The target is an OsmC family peroxiredoxin from Actinophytocola. Its binding site is a stretch of β-sheet with adjoining loops, against which an 89-residue minibinder lays its third and fourth helices. All effects on binding described here are estimated from modeled structures, and none has been tested experimentally.

Target sequence: MANSTTRTVEVAVDPGEALFDAADEHGHHVHMDLGGKIGRPNGRAVAARDLLLMALAGCSGASFVAELRRRGKVPRALHVTVTGAPATTRPAVFRAIAMHLAVSGDDLDEESLTAAAHACHGDCSVHATLSHVADITTTYEVVGAPLPTGGRS

Starting binder: SKEKKAAIQQLIQELADSDIEDLDEIRAIGVEILNKIADNFASLSKKTKLYKQALDHIENAKSKYTVVAVLTLMNNIAARRDAEAEARQ

Folding the sequences together gives this model.
Amino acid sequence: MANSTTRTVEVAVDPGEALFDAADEHGHHVHMDLGGKIGRPNGRAVAARDLLLMALAGCSGASFVAELRRRGKVPRALHVTVTGAPATTRPAVFRAIAMHLAVSGDDLDEESLTAAAHACHGDCSVHATLSHVADITTTYEVVGAPLPTGGRS
Amino acid sequence: SKEKKAAIQQLIQELADSDIEDLDEIRAIGVEILNKIADNFASLSKKTKLYKQALDHIENAKSKYTVVAVLTLMNNIAARRDAEAEARQ
Repeated sequence: MANSTTRTVEVAVDPGEALFDAADEHGHHVHMDLGGKIGRPNGRAVAARDLLLMALAGCSGASFVAELRRRGKVPRALHVTVTGAPATTRPAVFRAIAMHLAVSGDDLDEESLTAAAHACHGDCSVHATLSHVADITTTYEVVGAPLPTGGRS
Repeated sequence: SKEKKAAIQQLIQELADSDIEDLDEIRAIGVEILNKIADNFASLSKKTKLYKQALDHIENAKSKYTVVAVLTLMNNIAARRDAEAEARQ
């Protein structure tokens, strides 16, 4: 059953630093740094535009795993990479987004993988929302050990 | 590897900044760049399923932005994987 309740988030802004503390209705926090907009260095927290891509990766990844699980497949790991191609004019809207899902696990057949990739379009509300403004393309691959890491090399 | 990634990224940026509007030409340039990625990084060789998926998306792209996004993604993934594979025994 879909959850159709209205969602509200709050963002507290330090205008002198352009640092942001965002919280959902349950008290989970995300910090953002948009210092570049006021002539300060970035890098103390995530940029707002990258958080948009992270939301897509998380929602799509969850839908991908959920579909595999409906088919009796339990992946050991999933690593999602998302790239947005912004317009060359202002505002630099993402006109296209490419997403790659690297999954490890046993018995990951092509039919299950194709269905899981399609579930990102049908079951991911963030993907559906962004599809109104960007062409989103998806690739996927079964990878072996070692497991995907949370960091870059 | 890092030098190879940067050289390919420059080609992708040149396509992004170009004023080319002919989709057939954009797709052809996109395939050419994808093949350079495949030639430089074993993890995206022409034999891989990932290469074939990327090729399909580029050949059916409806805008330059899609070609740029796919190529950038492939270059980043391929370069990272080849660097990781070289670091392992």

Each round mutates the binder and compares the result with the parent, the best design so far. The partners named for a binder residue always belong to the target.

The first round makes Lys49→Tyr in helix 3, where the lysine forms a salt bridge with Glu110. The mutation is predicted to be harmless, and the parent stays. Tyrosine hydrogen-bonds to Glu110 and Tyr140 and lies against the latter, which may offset the lost charge pair.

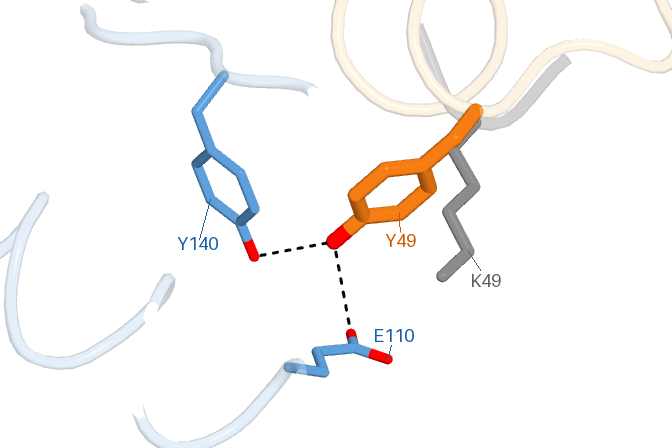
Lys49→Tyr beside Glu110 and Tyr140, with the old side chain gray, the new one orange and target residues blue. Only one of the repeated predictions is pictured each time, with dashes for its possible hydrogen bonds; the text counts only contacts that most of the models share.

Round 2 combines Leu73→Asn and Ile77→Met in helix 4. The leucine rests on the target's Thr81, Ala98, Met99 and His100, and the isoleucine on His100. This design is predicted to bind better and becomes the parent. Asn73 hydrogen-bonds to Thr83 and to the backbone of Thr81 and Ala98, while Met77 stays on His100. An amide plausibly satisfies polar groups that leucine merely covers, though either mutation could contribute.

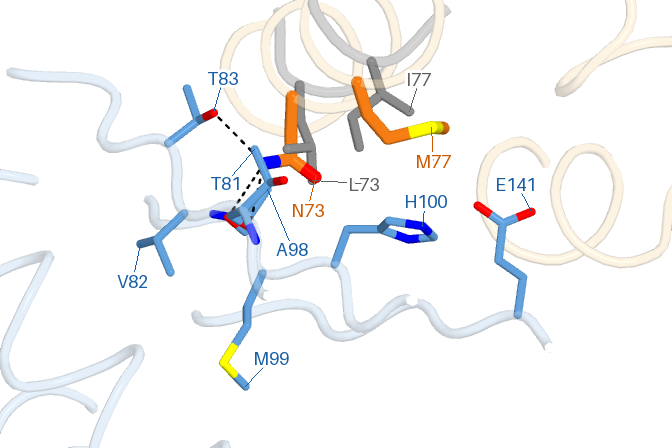
Leu73→Asn and Ile77→Met near the target's Thr81, Thr83, Ala98 and His100.

Round 3 tries Val70→Ile, Asn73→Arg and Glu86→Ser. The valine touches Thr137, the asparagine holds its hydrogen bonds to the sheet, and the glutamate has no lasting partner. A large loss is predicted, with no reliable binding arrangement. Arginine may be too long for the asparagine's place, but its effect is not isolated.

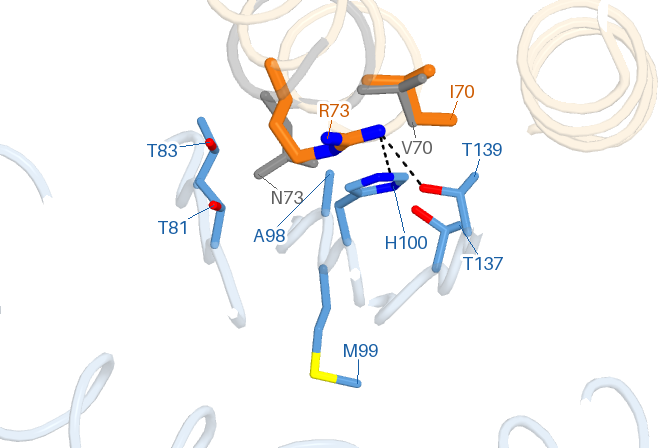
Asn73→Arg and Val70→Ile with the target's Thr81, Thr83, Ala98 and Thr137.

Next come Thr66→Leu, Asn73→His and Ala87→Leu, replacing a threonine hydrogen-bonded to Asp135, the same asparagine, and an alanine off the interface. The variant is predicted to bind far worse. Its placement on the target is uncertain, so its contacts cannot be read; giving up polar anchors at both 66 and 73 is a possible cause.

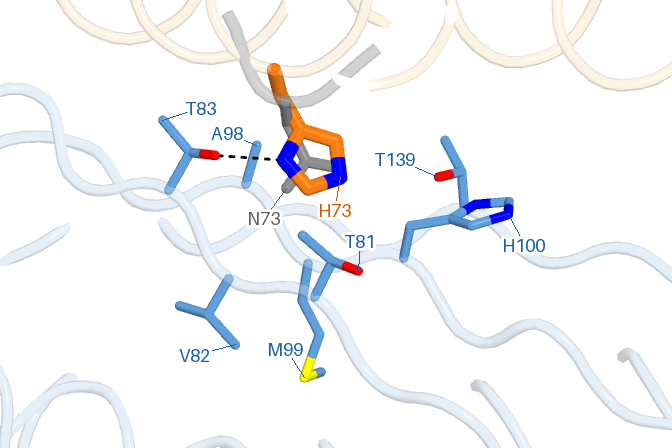
Asn73→His among the target's Thr81, Thr83 and Ala98.

In round 5, Tyr65→Phe removes the hydroxyl from a ring lying against the target's Pro86, Ala87 and Arg95. Predicted binding is essentially unchanged. Phenylalanine keeps the same neighbors, suggesting that the hydroxyl adds little.

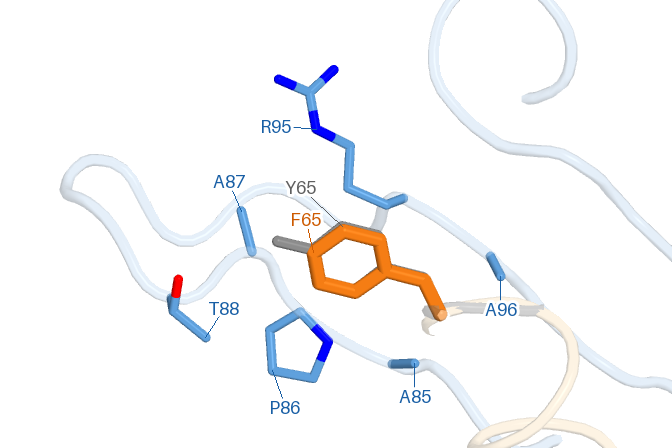
Tyr65→Phe beside the target's Pro86, Ala87 and Arg95.

Round 6 pairs Tyr65→Pro, at that same ring, with Asn73→Leu, at the amide bonded to the sheet. Together they are predicted to diminish binding sharply. Proline only grazes Ala85 and Ala96, and leucine returns to its original packing without hydrogen bonds. The missing bonds may be responsible, although proline could also disturb helix 4.

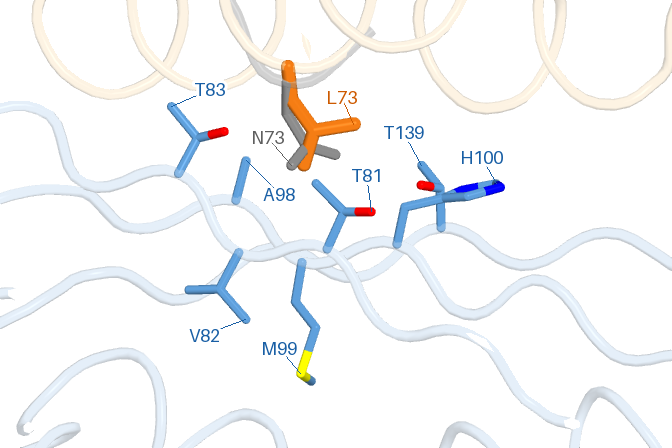
Asn73→Leu facing the target's Thr81, Thr83, Ala98 and His100.

Round 7 brings together Lys49→Tyr, Glu84→Met and Glu86→Trp. The lysine pairs with Glu110, the binder's Glu84 brushes Leu147 and Pro148, and its Glu86 has no regular partner. Neither gain nor loss is predicted, and the parent stands. Tyr49 settles on Tyr140, perhaps compensating again, while the other new side chains find no lasting contact.

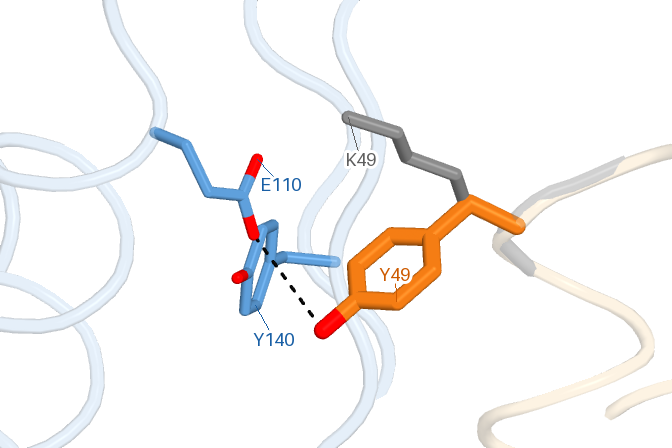
Lys49→Tyr with the target's Glu110 and Tyr140.

Round 8 makes His57→Gln in helix 3, where histidine leans on Thr137 and hydrogen-bonds to the Thr138 backbone. The mutation is predicted to be harmful. Glutamine preserves both interactions, so the contacts do not explain the loss; the rigid ring may simply hold them better.

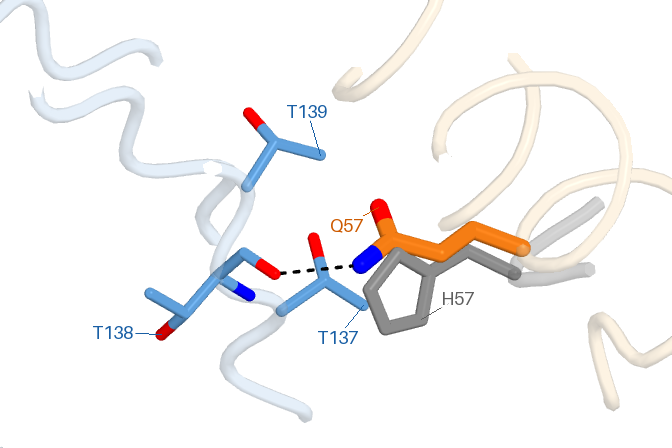
His57→Gln beside the target's Thr137 and Thr138.

Round 9 introduces Ala54→Arg, Asn73→His and Arg80→Gln. The alanine lies just within reach of Thr139, the asparagine bonds to the sheet, and the arginine hydrogen-bonds to His79. The result is a predicted loss. Arg54 reaches Thr137 and the Met99 backbone, and His73 bonds to Thr81 but no longer to Thr83 or Ala98. Gln80 lets go of the target, and the binder's Gln53 and His57 lose their hydrogen bonds to its backbone. The bulkier residues may shift helix 3 out of position.

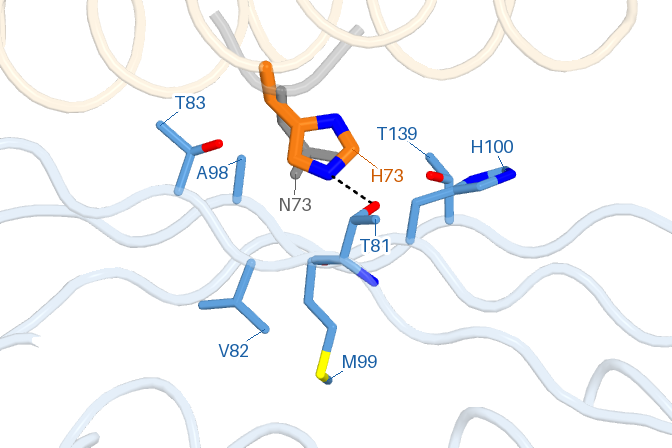
Asn73→His near the target's Thr81, Val82, Thr83 and Ala98.

Round 10 makes Ser43→Tyr, Met77→Asn and Arg81→Phe. The serine sits in a loop with no partner, the methionine touches His100, and the arginine forms a salt bridge with Glu141. The combination is predicted to boost binding and becomes the parent. Tyr43 hydrogen-bonds to His100 and covers Glu141 and Val143, Asn77 bonds to the target's Thr81, and Phe81 nestles against His79, Ala102 and Val143. Broader aromatic packing and added hydrogen bonds seem to outweigh the salt bridge, though no mutation can be credited alone.

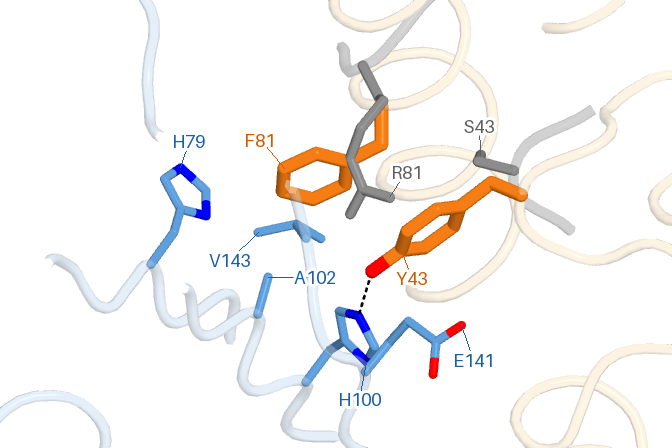
Arg81→Phe and Ser43→Tyr around the target's His79, His100, Ala102, Glu141 and Val143.

Phe81→Leu, Ala87→Tyr and Arg88→Phe follow. The phenylalanine occupies the patch just described, the alanine skims Leu147, and the arginine lies along Gly144 and Leu147 while bonding to the Ala145 backbone. This variant is predicted to bind worse. Leu81 scarcely reaches Glu141 and Val143, and neither new aromatic residue engages the target, so thinner contact at this end of helix 4 is the likely cause.

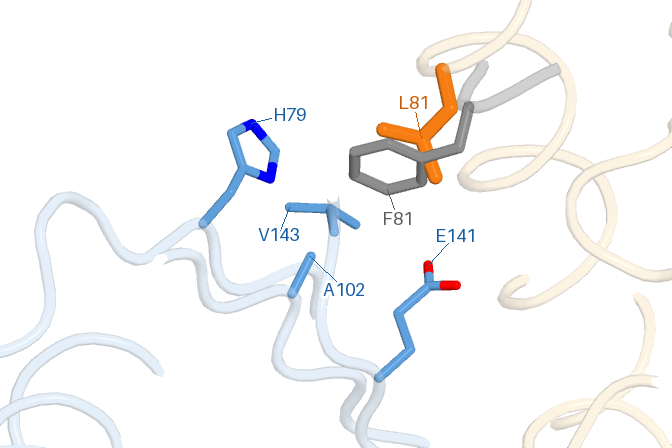
Phe81→Leu near the target's His79, Ala102 and Val143.

Round 12 tests Asn73→Leu alone, replacing the amide bonded to the target's Thr81, Thr83 and Ala98. It is predicted to be very harmful. Leucine packs broadly on the sheet but cannot hydrogen-bond through its side chain, and several other binder residues lose packing. With the mutation isolated, the inference is firmer that this spot favors a small polar group over a hydrophobic one of similar size.

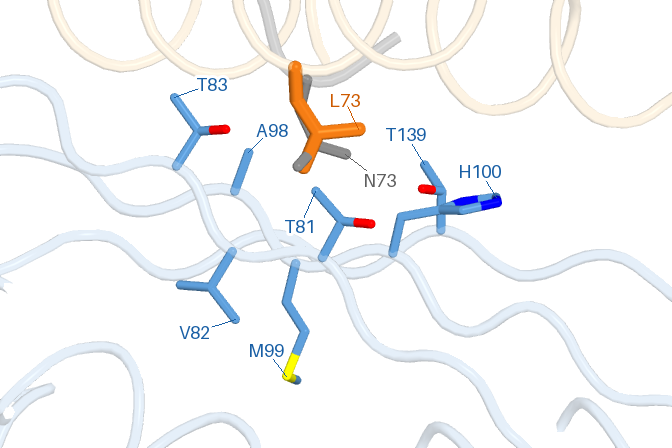
Asn73→Leu against the target's Thr81, Thr83, Ala98 and Met99.

Round 13 combines Ser1→Asn and Asp19→Glu, both away from the interface, with Tyr65→Ala, whose ring spans the target's Ala85, Pro86, Ala87 and Arg95. The set is predicted to be harmless and is not carried forward. Ala65 makes only glancing contact and the other two make none, implying that the ring contributes less than its footprint suggests.

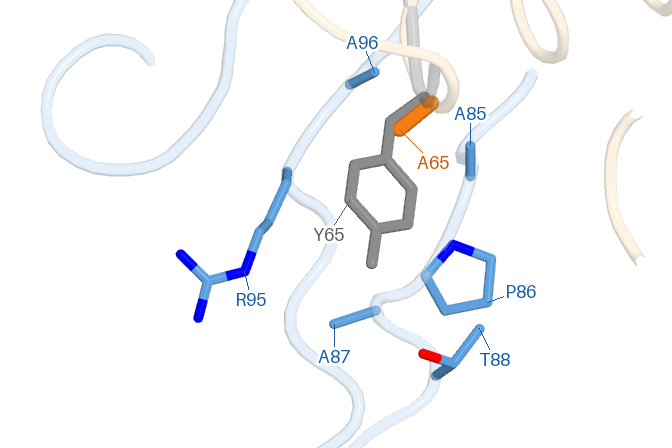
Tyr65→Ala beside the target's Ala85, Pro86, Ala87 and Arg95.

In round 14, Lys49→Ile and His57→Asn replace the partners of Glu110 and of the Thr138 backbone. A loss is predicted. Isoleucine hardly meets Glu110, and asparagine retains Thr137 but drops the backbone hydrogen bond. Either could matter, since neither gains a compensating contact.

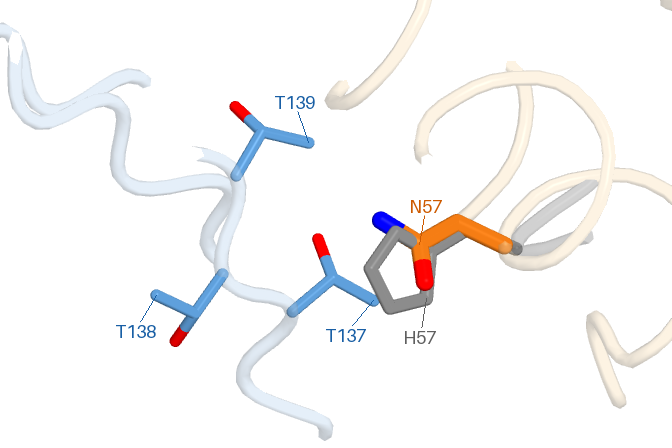
His57→Asn next to the target's Thr137 and Thr138.

Round 15 makes Thr72→Phe and Arg80→Gln, at residues resting on Thr83 and His79 respectively. The design is predicted to bind about as well as the parent, which is kept. Both replacements touch the target only lightly, so the original contacts appear dispensable.

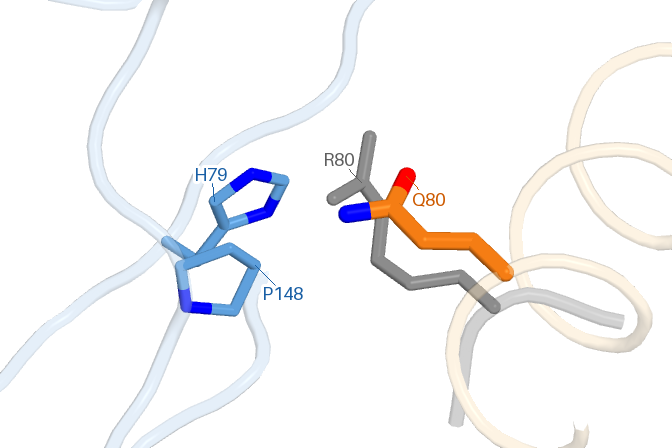
Arg80→Gln near the target's His79 and Pro148.

Tyr65→Leu then revisits the ring beside the target's Pro86 and Arg95. No real change in binding is predicted. Leucine covers the same residues, further evidence that this position needs no aromatic group.

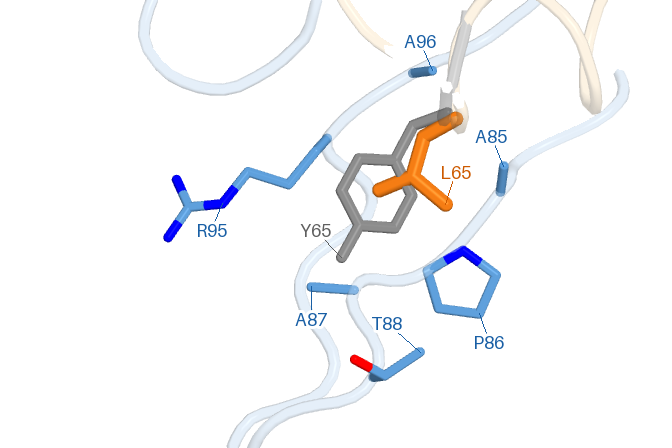
Tyr65→Leu with the target's Ala85, Pro86, Ala87 and Arg95.

Round 17 joins Leu50→Phe, at a residue lying on His100, Thr139 and Glu141, with Phe81→Asp, at the ring against His79, Ala102 and Val143. The pair is predicted to diminish binding. Phe50 keeps the leucine's neighbors, but the binder's Tyr43 and Met74 lose hold of His100, and Asp81 puts a negative charge near Glu141. Crowding, repulsion and lost aromatic packing may all contribute.

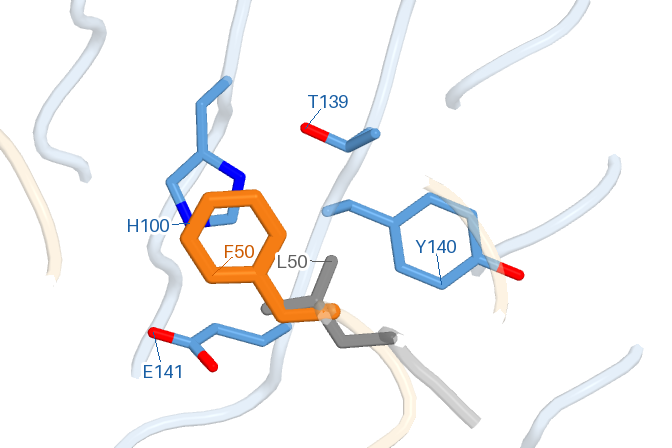
Leu50→Phe facing the target's His100, Thr139 and Glu141.

Round 18 makes Leu50→Ala, shortening the side chain that lies on His100, Thr139 and Glu141. This mutation is predicted to be helpful and is kept. The binder's backbone at Lys49 and Ala50 now hydrogen-bonds to Glu141, and Lys49 gains packing with Leu113 and Tyr140. Removing bulk apparently lets helix 3 sit closer to the target.

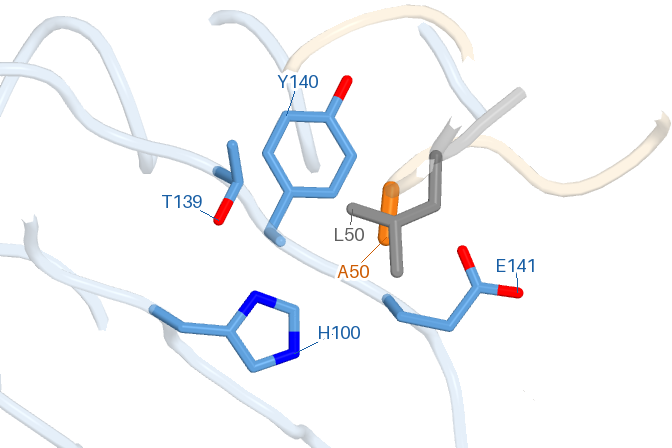
Leu50→Ala by the target's His100, Thr139, Tyr140 and Glu141.

That design is the best overall. It carries Ser43→Tyr, Leu50→Ala, Leu73→Asn, Ile77→Asn and Arg81→Phe, has a confidently modeled interface, and is predicted to bind far better than the starting binder.

Final binder: SKEKKAAIQQLIQELADSDIEDLDEIRAIGVEILNKIADNFAYLSKKTKAYKQALDHIENAKSKYTVVAVLTNMNNNAARFDAEAEARQ

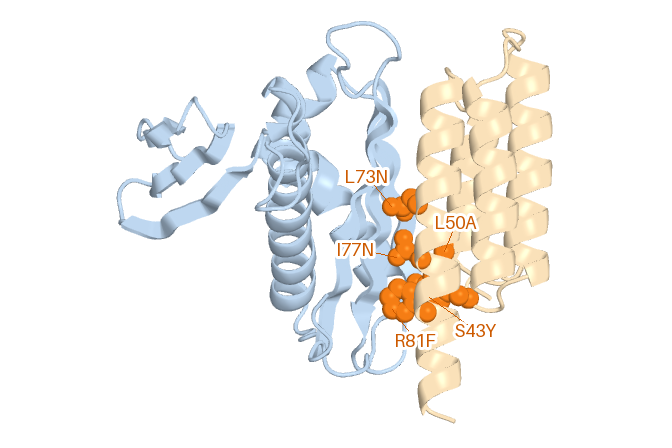
The final complex, with the target pale blue, the binder pale orange and side chains that differ from the start as orange spheres.

The predictions favor a binder that meets this sheet with compact polar groups and close backbone contact. The clearest preferences are asparagine at binder position 73, bonding to the target's Thr81, Thr83 and Ala98, histidine at 57 beside the Thr138 backbone, and a small residue at 50 near Glu141. Tyr43, Asn77 and Phe81 are favored as a group, with the binder's two rings covering the target surface from His79 and His100 to Val143. Binder position 49 accepts lysine or tyrosine, while 65, 72 and 80 appear tolerant. The predictions argue against leucine at 73 and, less firmly because other mutations came with them, against larger residues there, added bulk at 50, proline at 65, and a smaller or acidic side chain at 81 near the target's Glu141.